Q: What is the target, and where does the binder sit?

A: It is an ArsR family transcriptional regulator from Stenotrophomonas. A 91-residue minibinder covers a helix near its N-terminus and a neighboring, largely hydrophobic patch. All structures and binding outcomes here are predicted, not measured.

Q: Here is the target: MSKKTFADRLKADRRLVLLRLLNEQPGKQANSSTLHAGLQFVHIVAERHEVIDDLRFLQMHQLVELEQLGDVNPDLYGVKLRSRGMDIVAGLVEVEGISPARRP

And the starting binder: SAERLFRFFVENMPELQRKAEELTEDELIEFIAKKMGLSKKEVRRAIKELAKILRREAKNSGDPRLRNFHRYSQGIEGLHYVFLFIAALVN

Each variant mutates the parent, the best binder so far. Which target residues does the binder touch?

A: Mainly Lys3, the helix from Phe6 to Glu24, and the patch from Phe41 to Val45. Below, mutated residues are always the binder's and their partners the target's.

Q: Glu25 touches Phe6, Arg71 pairs with Glu24, Glu77 grazes Arg102, and Ala88 meets His43. Is binding better after Glu25 to Met, Arg71 to His, Glu77 to Trp and Ala88 to Thr?

A: No, it is predicted to be worse. Met25 adds Arg9, Trp77 reaches Arg103, and Thr88 hydrogen-bonds to His43. However, the Glu24 salt bridge becomes a hydrogen bond, and binder Phe85 loses its backbone bond to His43, perhaps crowded by threonine.

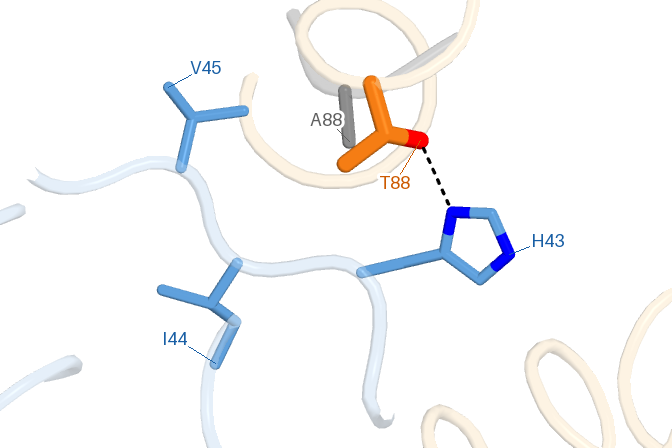
Ala88 to Thr beside target His43, with the old side chain gray, the new one orange and target residues blue. Dashes in these pictures mark polar contacts in a single prediction; the discussion ignores those that don't recur across predictions.

Q: Ala20 makes backbone hydrogen bonds with Phe6 and Ala7, Ile76 touches Asp13, Leu79 touches Phe6, and Ala87 grazes Val45. How would you classify Ala20 to Glu, Ile76 to Arg, Leu79 to Tyr and Ala87 to Trp?

A: Predicted binding is greatly decreased. Arg76 gains a salt bridge with Asp13, but Glu20 loses the backbone bond with Phe6. Four larger side chains may disturb the fit.

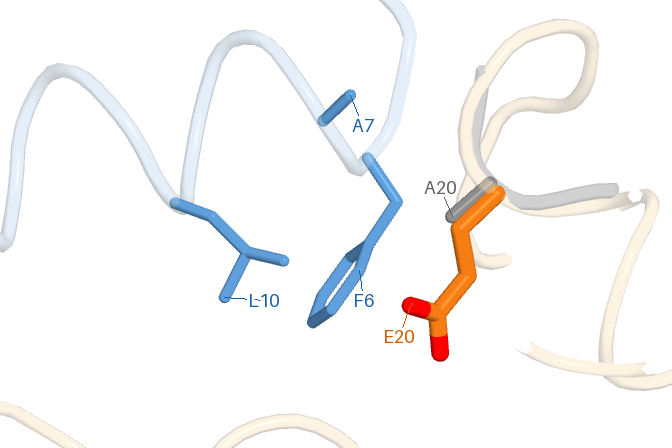
Ala20 to Glu near target Phe6, Ala7 and Leu10.

Q: Ala20 also rests on Phe6, and Leu66 on His43. Should I worry about Ala20 to Asn with Leu66 to Asn?

A: Yes, binding is predicted to worsen. Asn20 keeps both backbone bonds, while Asn66 trades packing for a hydrogen bond and binder Phe85 loses its bond to His43. That histidine may prefer leucine's nonpolar cover.

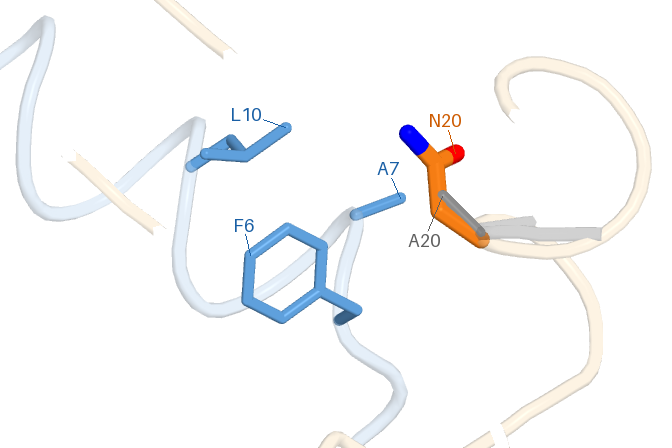
Ala20 to Asn near target Phe6, Ala7 and Leu10.

Q: Glu21 lies against Ala7, and loop residue Ile76 against Asp13. Is Glu21 to Asp with Ile76 to Val worth synthesizing for tighter binding?

A: No, it is expected to bind worse. Val76 still reaches Asp13, but Asp21 only brushes Thr5 and Ala7. The shorter side chains probably bury less surface.

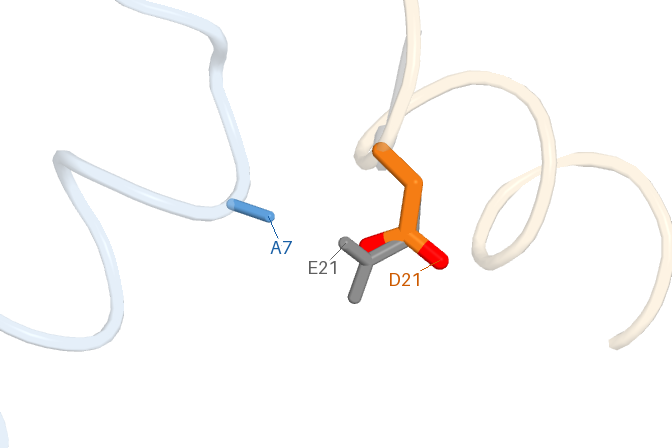
Glu21 to Asp beside target Ala7.

Q: In helix 4, Tyr72 nestles among Arg20, Leu21, Glu24 and Val42, hydrogen-bonding to Glu24. Ala88 meets His43. Is binding better after Tyr72 to Phe and Ala88 to Gly?

A: Better, yes, by prediction, and this becomes the parent. Phe72 keeps the packing without the Glu24 hydrogen bond, and Gly88 hardly touches His43. The hydroxyl may not repay its burial, or glycine may relieve crowding; neither mutation is tested alone.

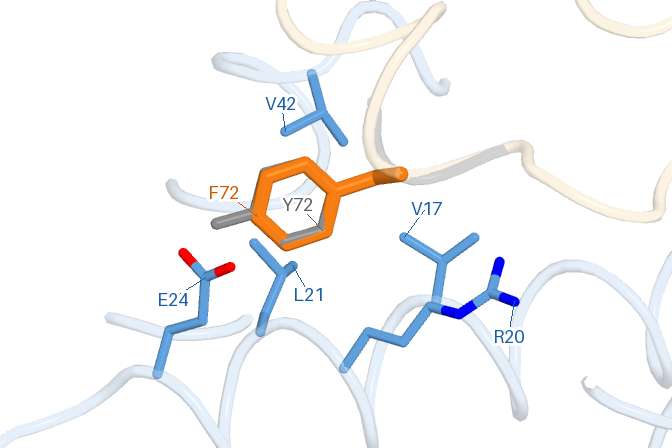
Tyr72 to Phe among target Arg20, Leu21, Glu24 and Val42.

Q: Glu22 has a backbone bond to Lys3. His80, in helix 5, touches Phe6 and hydrogen-bonds to Arg9 and Asp13. How would you classify Glu22 to Asn with His80 to Val?

A: Predicted binding is decreased. Val80 keeps the packing, but all those hydrogen bonds disappear. Leaving charged Asp13 against a nonpolar side chain plausibly contributes.

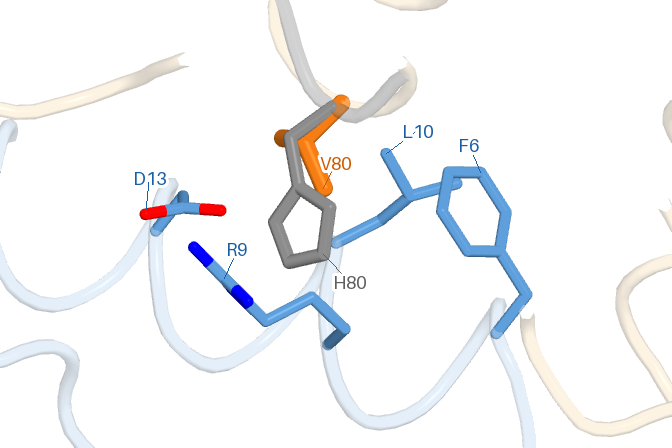
His80 to Val near target Phe6, Arg9 and Asp13.

Q: Arg71 pairs with Glu24, and Ser73 skims Arg20. Could Arg71 to Glu with Ser73 to Leu wreck binding?

A: No, it seems to leave modelled binding alone. The salt bridge goes, while Leu73 reaches Val17. Either these offset each other or neither matters much.

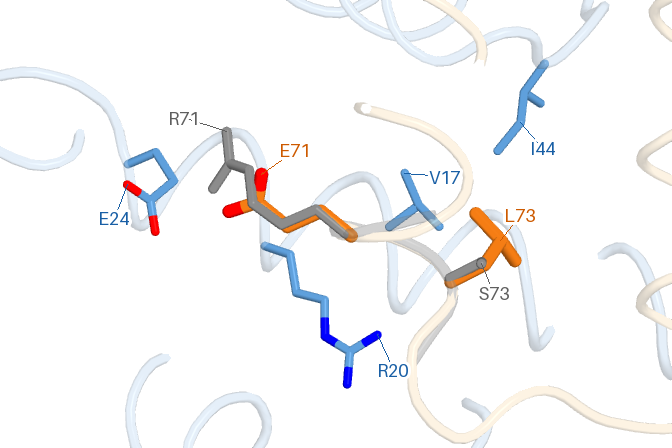
Ser73 to Leu and Arg71 to Glu near target Val17, Arg20 and Glu24.

Q: Arg45 has no lasting contact, Asn68 touches Phe41 and Val42, His80 bonds to Arg9 and Asp13, and Gly88 skims His43. Is Arg45 to Lys, Asn68 to Phe, His80 to Asn and Gly88 to Ser worth making?

A: No, it is expected to bind far worse. Phe68 loses Val42, and Asn80 keeps Asp13 but loses Arg9. Ser88 presses on His43 while binder Phe69, Phe85 and Leu89 lose contacts there, suggesting a disrupted fit around that histidine.

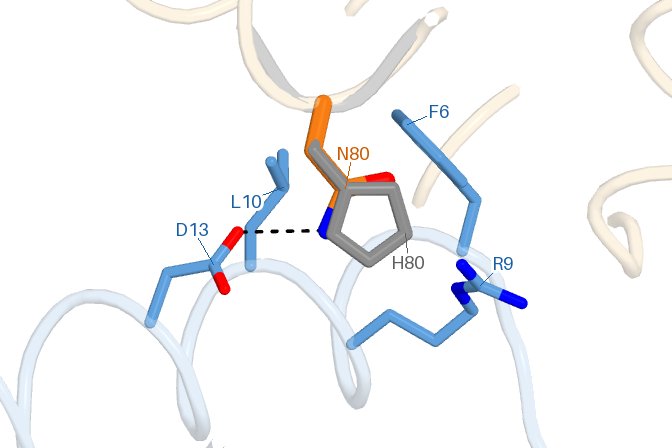
His80 to Asn near target Phe6, Leu10 and Asp13.

Q: Leu66 covers His43, and Phe72 sits against Leu21 and Val42. Is binding better after Leu66 to Tyr and Phe72 to Met?

A: No, the prediction is far worse. Both keep their partners and Met72 adds Val17, so the contacts explain little. Flexible methionine may replace a ring poorly, or tyrosine may be too bulky.

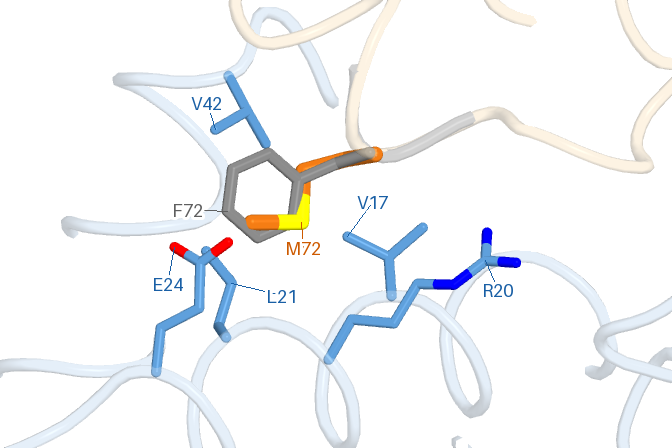
Phe72 to Met among target Val17, Leu21 and Val42.

Q: Leu23 bonds to Phe6 through the backbone, Thr24 touches Lys3, Asn68 touches Phe41 and Val42, and Leu79 touches Phe6. How would you classify Leu23 to Tyr, Thr24 to Gln, Asn68 to Trp and Leu79 to Phe?

A: Computed binding is essentially unchanged. All four keep their contacts, suggesting room for larger side chains here.

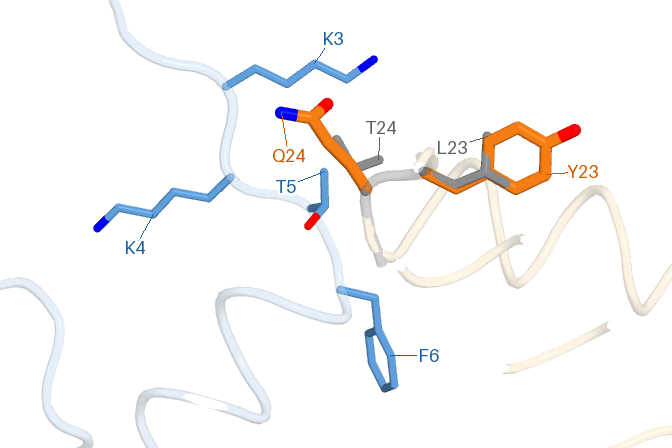
Thr24 to Gln and Leu23 to Tyr near target Lys3 and Phe6.

Q: Ile53 makes no stable contact, Leu66 covers His43, Phe72 meets Leu21 and Val42, and Leu84 touches Leu10 and Asp13. Should I worry about Ile53 to Glu, Leu66 to Phe, Phe72 to Tyr and Leu84 to Lys?

A: Yes, predicted binding worsens sharply. Tyr72 regains the Glu24 bond and Lys84 bonds to the Leu10 backbone, but burying lysine's charge is probably costly. Glu53 might also destabilize the binder, and position 66 again carries a ring.

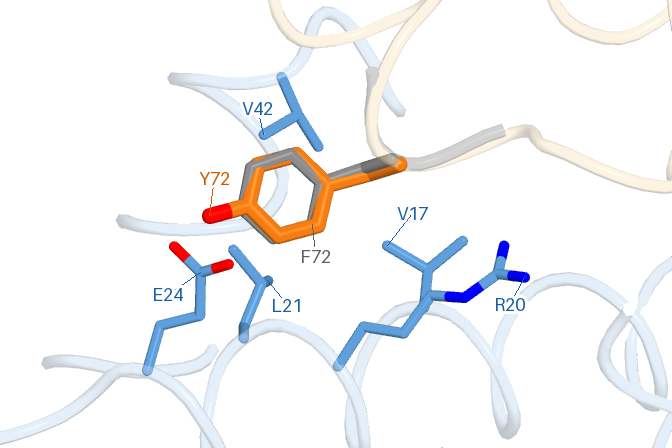
Phe72 to Tyr near target Arg20, Leu21 and Glu24.

Q: In helix 2, Glu25 forms a salt bridge with Arg9, and Glu27 with Lys3. Is Glu25 to Gln with Glu27 to Asp worth synthesizing?

A: Probably not; predicted binding looks unchanged. Both bridges vanish, while Gln25 stays on Phe6. Competition from water may make these charge pairs worth little.

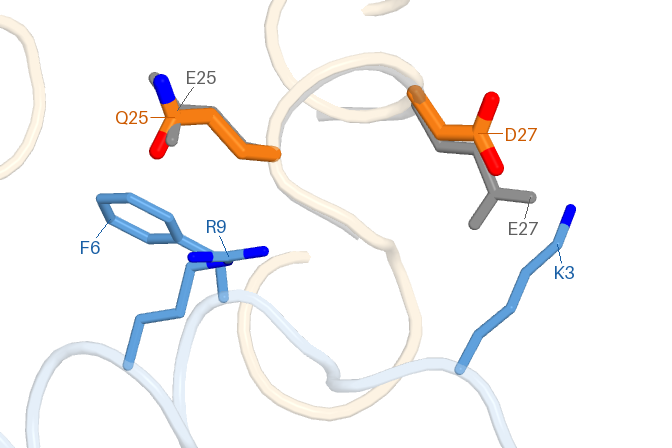
Glu25 to Gln and Glu27 to Asp near target Lys3, Phe6 and Arg9.

Q: Glu25 pairs with Arg9, Gln74 has a backbone bond to Arg20, His80 bonds to Arg9 and Asp13, and Gly88 skims His43. Is binding better after Glu25 to Tyr, Gln74 to Glu, His80 to Asn and Gly88 to Ala?

A: Not better; the prediction is about the same. Tyr25 lies against Phe6 and Arg9, Ala88 meets His43, and the Arg20 and Asp13 bonds survive. Asn80 alone therefore seems unlikely to explain the earlier large drop.

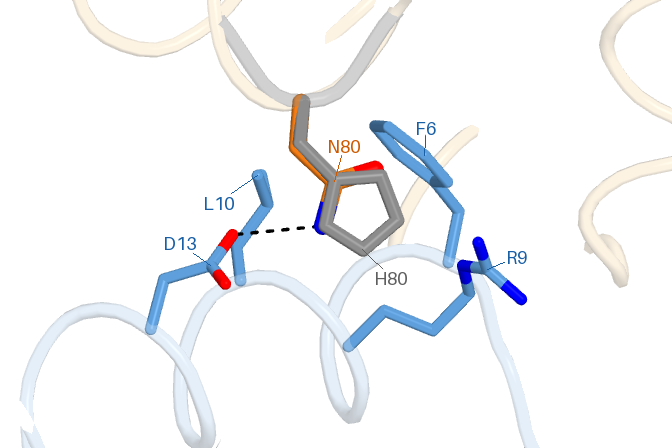
His80 to Asn beside target Arg9, Leu10 and Asp13.

Q: Ser73 skims Arg20, Glu77 pairs with Arg103, His80 bonds to Arg9 and Asp13, and Ala87 grazes Val45. How would you classify Ser73 to Ala, Glu77 to Gly, His80 to Ser and Ala87 to Gln?

A: Predicted binding is increased, making this the parent. The Arg103 bridge goes, Ser80 keeps only the Asp13 hydrogen bond, and Gln87 settles against Val45. A compact partner for Asp13 and the added packing may help, but no single mutation can take credit.

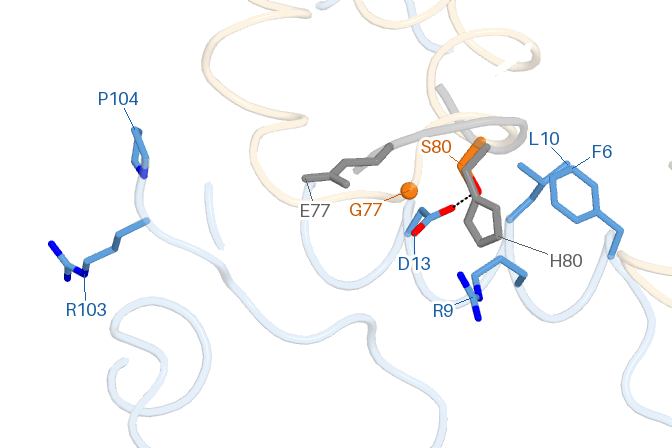
His80 to Ser and Glu77 to Gly near target Arg9, Asp13 and Arg103.

Q: Gln74 bonds to Arg20, and Leu89 rests on His43. Should I worry about Gln74 to Met with Leu89 to Thr?

A: No, computed binding holds steady. Met74 keeps the backbone bond, and Thr89 hydrogen-bonds to His43, perhaps compensating for lost packing.

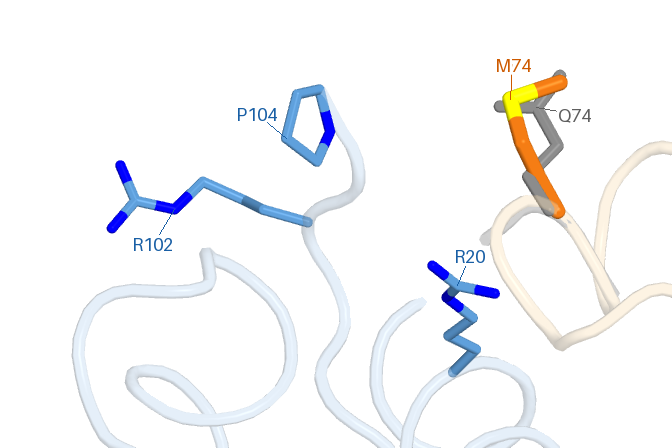
Gln74 to Met near target Arg20, Arg102 and Pro104.

Q: Phe72 contacts Arg20, Leu21, Glu24 and Val42, and terminal Asn91 touches Val45. Is Phe72 to Leu with Asn91 to Tyr worth making?

A: No, it is expected to bind worse. Tyr91 keeps Val45, Leu72 trades Glu24 for Val17, and binder Phe69 and Phe85 lose His43 contacts. The ring at 72 may help seat this whole region.

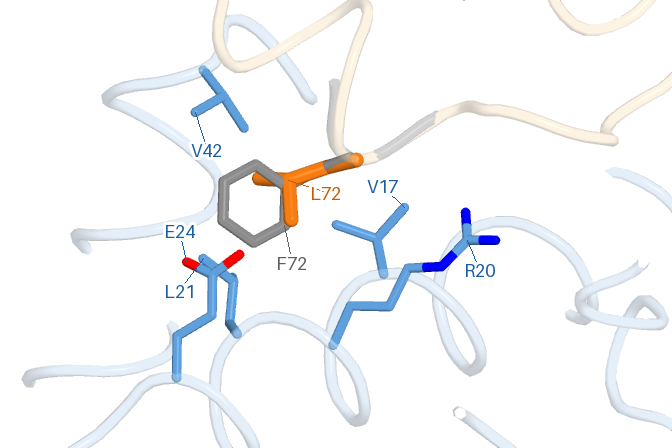
Phe72 to Leu among target Val17, Leu21, Glu24 and Val42.

Q: Ala20 and Glu25 touch Phe6, Glu21 touches Ala7, and Asn91 touches Val45. Is binding better after Ala20 to His, Glu21 to Gln, Glu25 to Asp and Asn91 to Asp?

A: Not better; predicted binding is unchanged. His20 loses the Phe6 backbone bond but reaches Leu10, Gln21 loosens from Ala7, and Asp25 pairs with Arg9. Gains and losses may cancel.

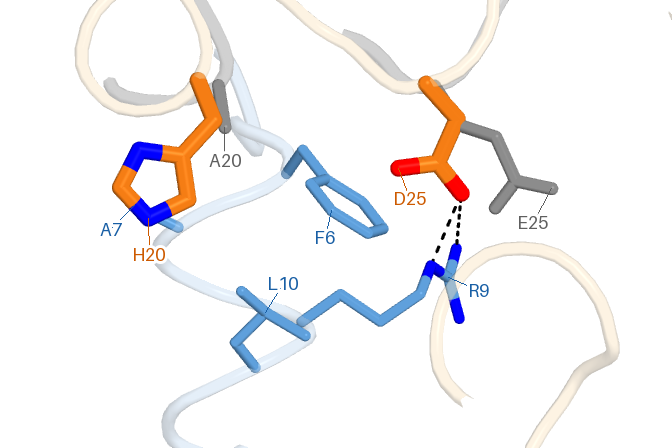
Ala20 to His and Glu25 to Asp near target Phe6, Arg9 and Leu10.

Q: Which design is best overall?

A: The one carrying Tyr72 to Phe, Ser73 to Ala, Glu77 to Gly, His80 to Ser, Ala87 to Gln and Ala88 to Gly. It is predicted to bind far better than the start, with a confidently modelled interface: SAERLFRFFVENMPELQRKAEELTEDELIEFIAKKMGLSKKEVRRAIKELAKILRREAKNSGDPRLRNFHRFAQGIGGLSYVFLFIQGLVN

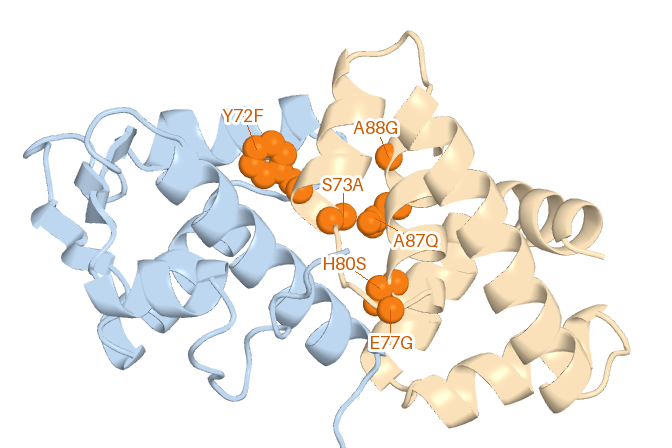
The final complex, with the target pale blue, the binder pale orange and mutated side chains as orange spheres.

Q: What does this target want from a binder?

A: The predictions favor nonpolar cover for target Phe6 and Leu10 from binder Leu28, Leu79, Phe83 and Leu84, alongside backbone bonds from positions 20 and 23. They favor phenylalanine at 72 against target Leu21 and Val42, a small hydrogen-bonding residue at 80 for target Asp13, and leucine at 66 with glycine or alanine at 88 around target His43.

Since mutations come in groups, the cautions are tentative: avoid losing the ring at 72, rings or asparagine at 66, serine or threonine at 88, and lysine at 84. Peripheral salt bridges appear to add little to predicted binding.